# Side-chain changes in a nanobody directed at RsfS

A tryptophan on a β-strand is the landmark of this site on RsfS, a ribosomal silencing factor from Actinomycetes. The site also includes nonpolar loop residues, an arginine and a glutamate on a strand, and a helical stretch rich in leucine and aromatic side chains. The structures and binding effects described here are computed predictions, and none has been measured.

Target sequence: MAVSELALDLVRKAALKAYQRGALEPVALDVSERVFLTDVFLVLSADSQRGVKAAADAVDEAMVAEGIRPLRREGADAANWVLMDYDHFVVHIFLDEQREFYGLERLWGDCPSVDLQLPAERPAEAKAEPEEVNTIIGL

Starting nanobody: QVQLVESGGGLVQPRGSLRLSCAASGFTSDNYLLSWYRQAPGKEREMVSTIYIRYGGTNYSDSVKGRFTISRDNAKNTVYLHMNSLKPEDTAVYYCNALAPDSNPWGQGTQVTVSS

Backbone model:
């Protein structure tokens, strides 16, 4: 069956938040024709375990804002591969070397991609500028 | 305790077939990739094939595409590598490996020898 409009909306929100937080190479695959357990794999990576945890936190924050919690979460402690199962989509967050080595996308390479509608450039300073000193607010 | 045990290796003639088994035990979740690797004498260990246990996706190295098939028997918690059209260059110790969010175990290996 086709991916629902709600699942697409949620996947795009999760991907955007993770991308803003520094996640690398976001890819979404429509697996609905091959897998009955879910409809979309959202695949993210980071170049450190801290980055993997940050991406997982970003996904969680985006979904909590929608009133949604995962059915299951696996791998958060080691942060080599974090899985967050939101029923109609599953988020996979890999330490970069693990993503390339096992090639999750190659396992599902014949599935259509989902347009994540991400901006071409990551928001440069979604957070405060890393200027050296605090200013009026005491940063 | 997570364990992987390979079996099914042996001596086989060129163009012959062989089935390797990797019996998995001790996993608390089916969220893992199971891969076959091989290592010939004097060479680096190389990936042969991978299956995602929960979702069923598969991958093959170029050197074995069309000749080898990876599959799973859910009832036996066992992954198979069906090797057809075997060549002398397939001679190696074959290992199974699992990549799970919380572990990355290896089996002890099983020898496959393709004689001319």
């Amino acid at each position: 069956m086709a991916v629902s409009e709600l699942a697409l909306d949620l996947v795009r929100k999760a991907a955007l938040k993770a991308y803003q937080r520094g996640a690398l190479e976001p890819v979404a695959l429509d697996v609905s024709e091959r897998v009955f357990l879910t409809d979309v794999f959202l695949v993210l990576s980071a170049d450190s375990q801290r980055g993997v945890k940050a991406a997982a936190d970003a996904v969680d924050e985006a979904m909590v804002a929608e009133g949604i919690r995962p059915l299951r979460r696996e791998g958060a402690d080691a942060a080599n591969w974090v899985l967050m199962d939101y029923d109609h989509f599953v988020v996979h967050i890999f330490l970069d070397e693990q993503r390339e080595f096992y090639g999750l996308e190659r396992l599902w390479g014949d599935c259509p991609s989902v347009d994540l509608q991400l901006p071409a450039e990551r928001p440069a300073e979604a957070k405060a500028e890393p200027e050296e000193v605090n200013t009026i607010i005491g940063l | 305790q997570v364990q992987l045990v390979e079996s099914g290796g042996g001596l086989v003639q060129p163009r012959g077939s062989l089935r390797l088994s990797c019996a998995a035990s001790g996993f608390t979740s089916d969220n893992y990739l199971l891969s076959w690797y091989r290592q010939a004498p004097g060479k680096e260990r190389e990936m042969v094939s991978t299956i995602y246990i929960r979702y069923g996706g598969t991958n093959y190295s170029d050197s074995v595409k069309g000749r080898f098939t990876i599959s799973r028997d859910n009832a036996k918690n066992t992954v198979y590598l069906h090797m057809n059209s075997l060549k002398p260059e397939d001679t190696a110790v074959y290992y199974c490996n699992a990549l799970a969010p919380d572990s990355n175990p290896w089996g002890q290996g099983t020898q496959v020898t393709v004689s001319s």

Residues are numbered sequentially along each chain, without an antibody numbering scheme. The landmark tryptophan, target W81, initially meets binder N31 and L33 from CDR1, Y52 from CDR2 and P101 from CDR3. Each trial is compared with the parent sequence, meaning the best design at that point, and mutations are kept only where stated.

## Trial 1: Y55K

Y55K replaces a CDR2 tyrosine that rests against target V35, L37, F41 and W108. The variant ranks far lower than the parent sequence. The lysine forms a salt bridge with target D85 and backbone hydrogen bonds with F36 and L37, but leaves V35, F41 and W108. These polar gains probably cannot replace a ring in a hydrophobic patch.

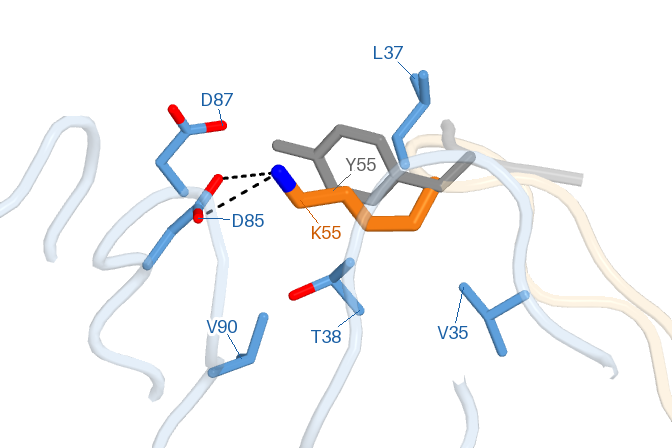
Y55K near target L37, T38 and D85, with the old binder laid onto the new pose (old side chain gray, new one orange, target residues blue). Each close-up shows one of several predicted models, with close polar atoms joined by dashes; the text counts only contacts that most of the models share.

## Trial 2: L33F/Y52F/N59V/N97W

Binder L33 contacts target W81 and Y102, while binder Y52 contacts target W81, H92 and L104. N59 in CDR2 grazes target R106 and L107, and framework N97 hydrogen-bonds to target Y102. Together, the mutations are predicted to weaken binding. Both phenylalanines reach target W108, but F33 leaves target Y102, and W97 finds no stable partner. Reduced contact with target Y102 may contribute, although no single mutation can be blamed.

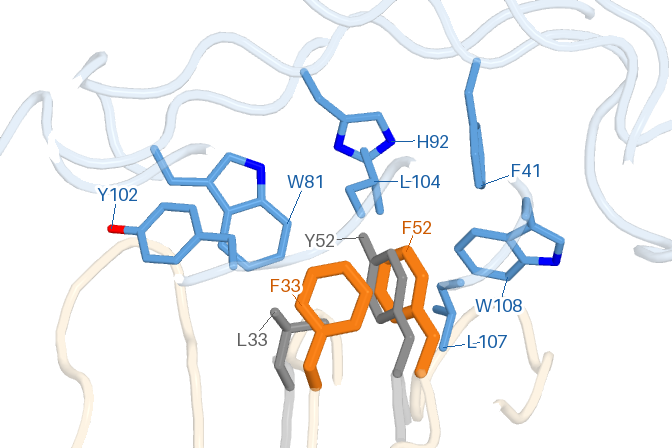
Y52F and L33F among target W81, H92, Y102 and W108.

## Trial 3: Y55I

Isoleucine takes the place of the CDR2 ring lying against target V35, L37, F41 and W108. The result is a much poorer predicted binder. I55 keeps the other partners but no longer reaches target W108, and binder Y52 loses target W81. Hydrophobicity alone appears insufficient, suggesting that the size and flat shape of tyrosine matter.

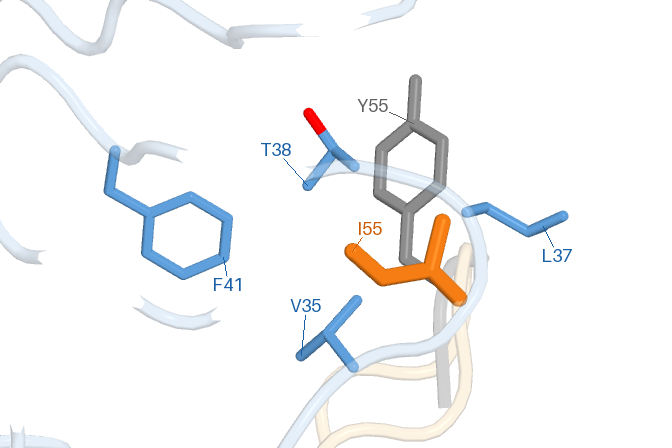
Y55I beside target V35, L37 and F41, with the old binder laid onto the new pose.

## Trial 4: R54H/Y55I/N59M/L99M

In CDR2, R54 lies against target R72 and pairs with E74, Y55 occupies the hydrophobic patch, and N59 skims target R106 and L107. L99 in CDR3 contacts target Q98 and Y102. The combination scores far below the parent sequence. The binder cannot be placed reliably, so its contacts are uninterpretable. Y55I is strongly unfavorable alone and could account for the result.

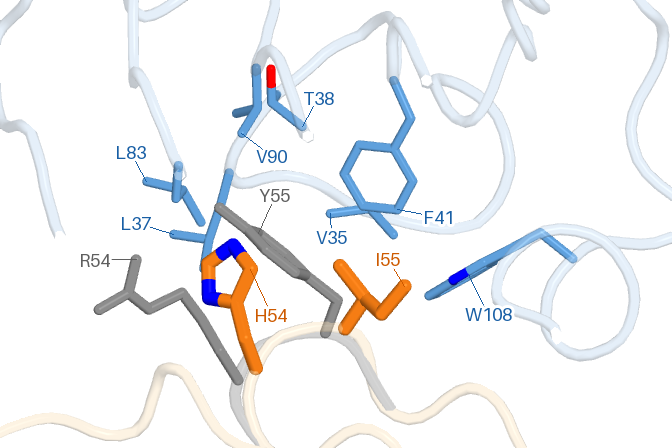
Y55I and R54H near target L37, F41 and W108, with the variant laid onto the earlier design's pose.

## Trial 5: Y52S

Y52S shortens the CDR2 side chain that touches target W81, H92 and L104. The mutation is computed to be unfavorable. Serine contacts target W108 instead, while binder N31 gains target E74 and L83. Serine is probably too short to fill the space that tyrosine vacates.

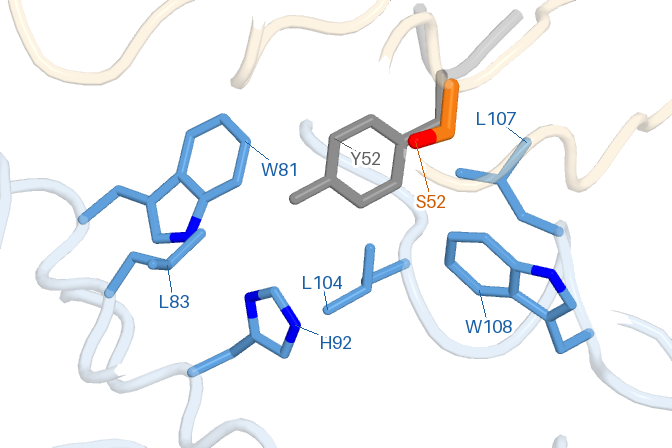
Y52S with target W81, H92, L104 and W108.

## Trial 6: Y52T

The same tyrosine, set against target W81, H92 and L104, now becomes threonine. This variant ranks far lower, and its position on the target is uncertain. A short, β-branched side chain may fit poorly here, but there are no dependable contacts to explain why it fares worse than serine.

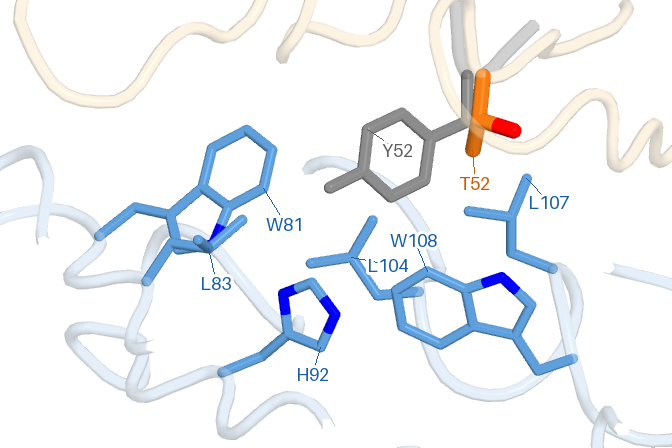
Y52T with target W81, L83, H92 and L104.

## Trial 7: Y32P

Y32 in CDR1 makes only glancing contact with target W81. Proline here is predicted to weaken binding greatly. P32 has no lasting target contact, binder N31 loses target W81, and binder Y55 loses target W108. Because proline restricts the backbone and lacks an amide hydrogen, a distorted loop is a plausible cause.

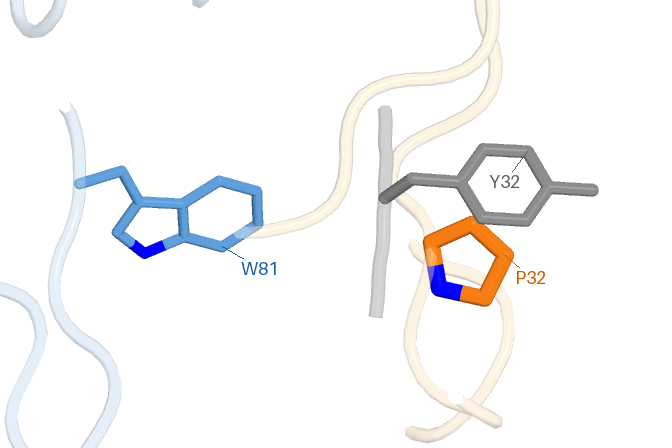
Y32P next to target W81.

## Trial 8: A100R

A100R lengthens a CDR3 residue that just brushes target W81. The variant ranks higher and becomes the parent sequence. The arginine itself only grazes target W81 and Y102. Elsewhere, binder D30 gains a salt bridge with target R72, binder N31 reaches target L83, and binder R54 trades its bridge to target E74 for contact with L37. The benefit may be indirect, but several of these shifts also occur in unfavorable variants, so they do not explain it.

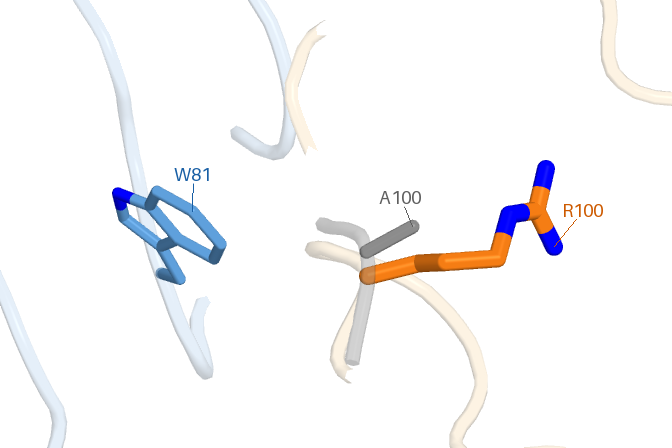
A100R next to target W81.

## Trial 9: R54L

R54 in CDR2 now contacts target L37 and the similarly charged R72. With leucine in its place, the design scores about level with the parent sequence, which is retained. L54 keeps only the contact with target R72. Relief of charge repulsion may offset the lost packing.

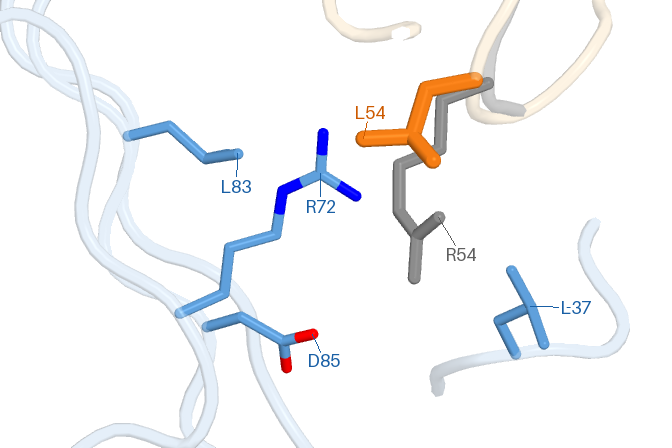
R54L among target L37, R72, L83 and D85.

## Trial 10: L99R

L99 in CDR3 sits against target F101 and Y102. Arginine here is predicted to strengthen binding and is carried forward. R99 preserves contact with both rings and hydrogen-bonds to the backbone of the same residues, while the backbone of binder P101 gains a hydrogen bond to target N80. The arginine's aliphatic stem probably stands in for leucine while its tip adds polar bonds, outweighing the nearby positive charge of target R106.

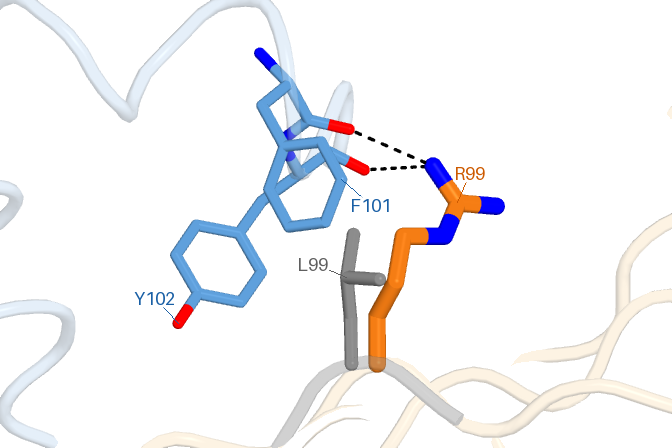
L99R against target F101 and Y102.

## Trial 11: G57S

G57S adds a side chain where CDR2 passes lightly over target L107 and W108. The mutation is computed to be strongly unfavorable. Serine touches and hydrogen-bonds to target W108, yet binder L33 loses target W81 and binder P101 loses its bond to target N80. Glycine may supply clearance or a backbone shape on which these other contacts depend.

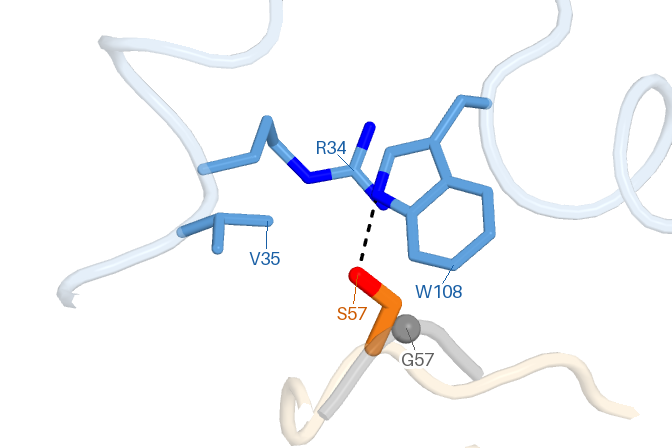
G57S near target R34, V35 and W108.

## Trial 12: L34M/Y52Q/T58Y/N104T

L34 in CDR1 has no consistent target partner, and T58 in CDR2 only skims target L107. Binder Y52 contacts target W81, H92 and L104, and N104 in CDR3 contacts target F101. The combination scores above the parent sequence and replaces it. Q52 keeps target L104 and hydrogen-bonds to W108, binder L33 gains target L107, and binder S29 loses a hydrogen bond to target R72. Contacts at the other mutated positions are unchanged. Glutamine may offer a useful mix of reach and polarity, but its contribution is not isolated.

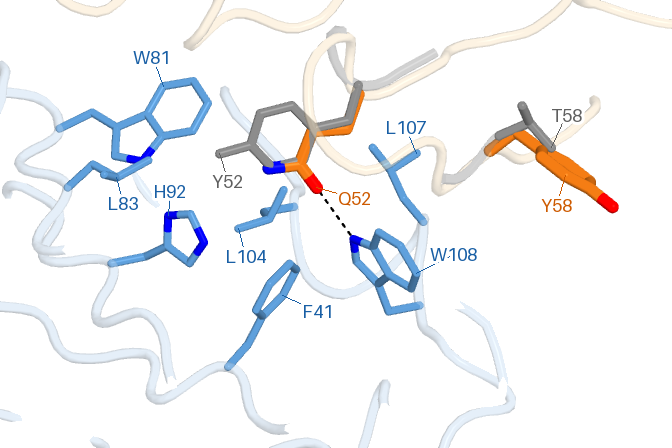
Y52Q and T58Y with target W81, L104, L107 and W108.

## Trial 13: T104S

T104S removes a methyl group from the CDR3 residue resting on target F101. Predicted binding is essentially unchanged, and threonine stays. Serine makes only marginal contact with that ring, suggesting that this packing contributes little.

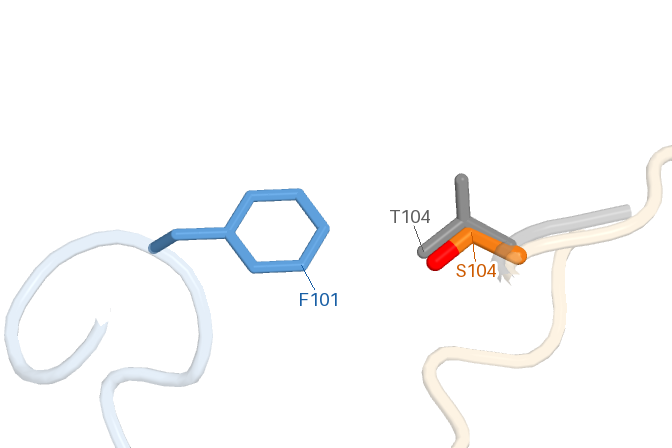
T104S beside target F101.

## Trial 14: D30I/I51L/R54F/P101Y

D30 in CDR1 forms a salt bridge with target R72. In CDR2, I51 grazes target L107 and R54 contacts target L37. P101 in CDR3 rests on target W81 and bonds through its backbone to N80. The variant is a far poorer predicted binder. F54 and Y101 add packing against target R72 and G75, respectively, but the salt bridge disappears, as does the hydrogen bond from binder S29 to target E74. Nonpolar replacements may suit this charged area badly, although the mutations cannot be judged separately.

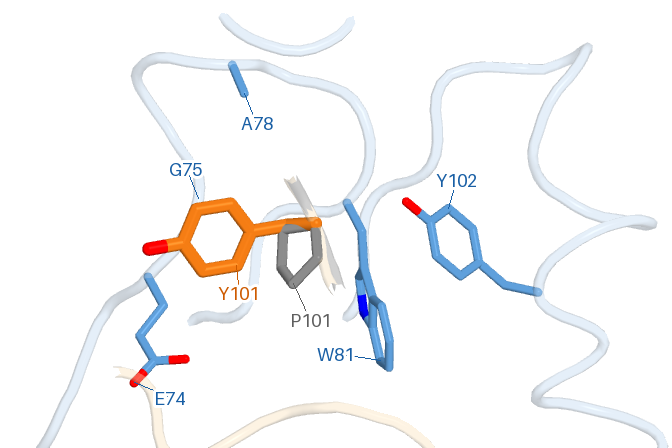
P101Y near target E74, G75, A78 and W81.

## Trial 15: N59Y

N59 in CDR2 now lies against target L107. The tyrosine variant ranks about the same as the parent sequence and is not kept. Y59 adds contact with target R106, while binder L33 loses target L107, so the gain and loss may cancel.

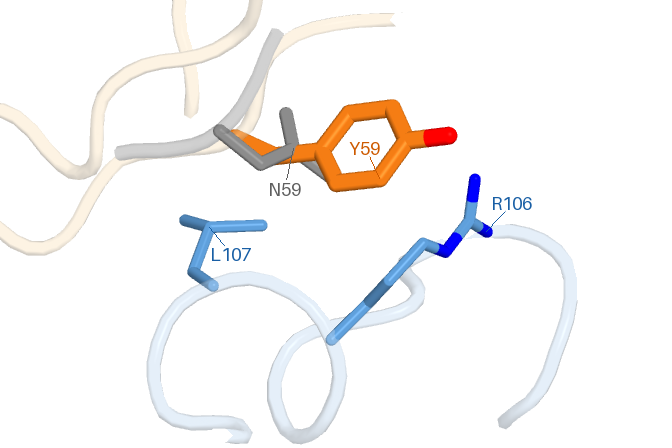
N59Y beside target R106 and L107.

## Trial 16: T50H

Framework T50 also contacts target L107. With histidine there, the design scores far below the parent sequence. H50 retains the contact, but binder R99 loses its hydrogen bond to the backbone of target Y102. The bulkier ring may shift the binder against the target helix, although the contacts only partly explain so large a drop.

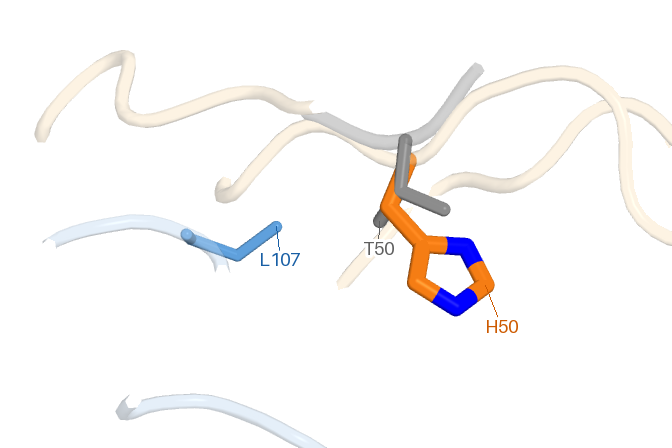
T50H against target L107.

## Trial 17: Q52D

Q52 in CDR2 touches target L104 and hydrogen-bonds to W108. Aspartate is predicted to weaken binding. D52 keeps the hydrogen bond but loses target L104, and binder L33 moves from target W81 and Y102 toward L104. Like serine and threonine, aspartate is probably too short, and its charge may be costly in these nonpolar surroundings.

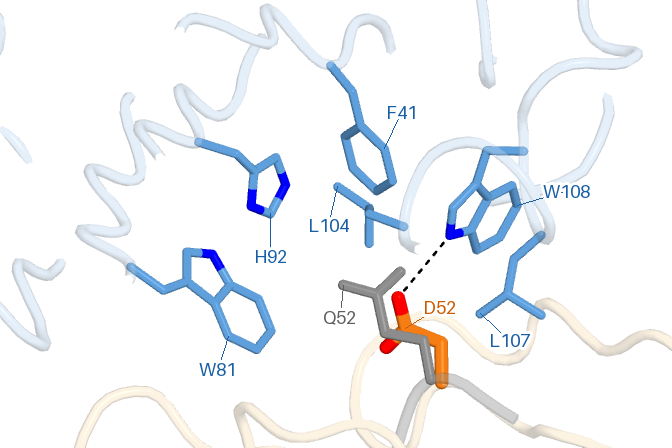
Q52D among target W81, H92, L104 and W108.

## The resulting design: L34M/Y52Q/T58Y/L99R/A100R/N104T

The best design is the product of trial 12, which also carries the mutations from trials 8 and 10. It ranks far higher than the starting nanobody, and its interface is predicted with confidence.

Final sequence: QVQLVESGGGLVQPRGSLRLSCAASGFTSDNYLMSWYRQAPGKEREMVSTIQIRYGGYNYSDSVKGRFTISRDNAKNTVYLHMNSLKPEDTAVYYCNARRPDSTPWGQGTQVTVSS

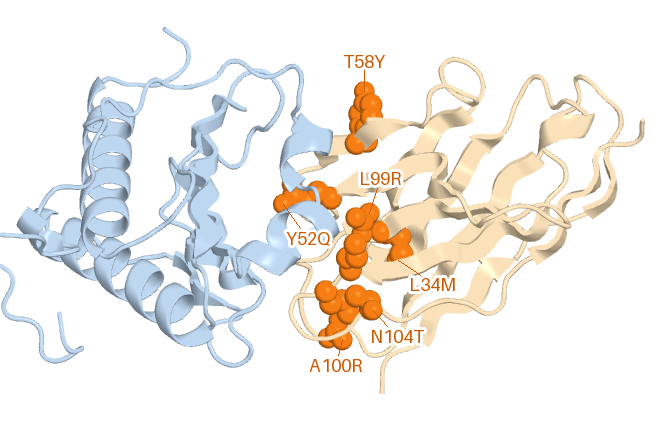
The whole final complex, with the target pale blue, the binder pale orange and side chains that differ from the start as orange spheres.

## What the predictions favor

The predictions favor a binder that covers the target's hydrophobic surface and adds hydrogen bonds without giving up that coverage. Tyrosine at binder position 55 fills the patch formed by target V35, L37, T38, F41, V90 and W108, and neither lysine nor isoleucine substitutes for it. Arginine at position 99 engages both the rings and the backbone of target F101 and Y102. Arginine is also favored at position 100, for less clear reasons. Position 52 appears to need an uncharged side chain long enough to reach target L104, such as tyrosine or, alongside its companion mutations, glutamine. Binder N31, L33 and P101 cover target W81, while binder S29 and D30 provide polar partners for target E74 and R72.

Binder positions 54, 59 and 104 tolerate the single substitutions tried. The predictions disfavor short side chains at position 52, proline at 32, histidine in place of the compact T50, and serine in place of G57. A new salt bridge or hydrogen bond does not ensure stronger predicted binding when existing hydrophobic contacts are lost along the way.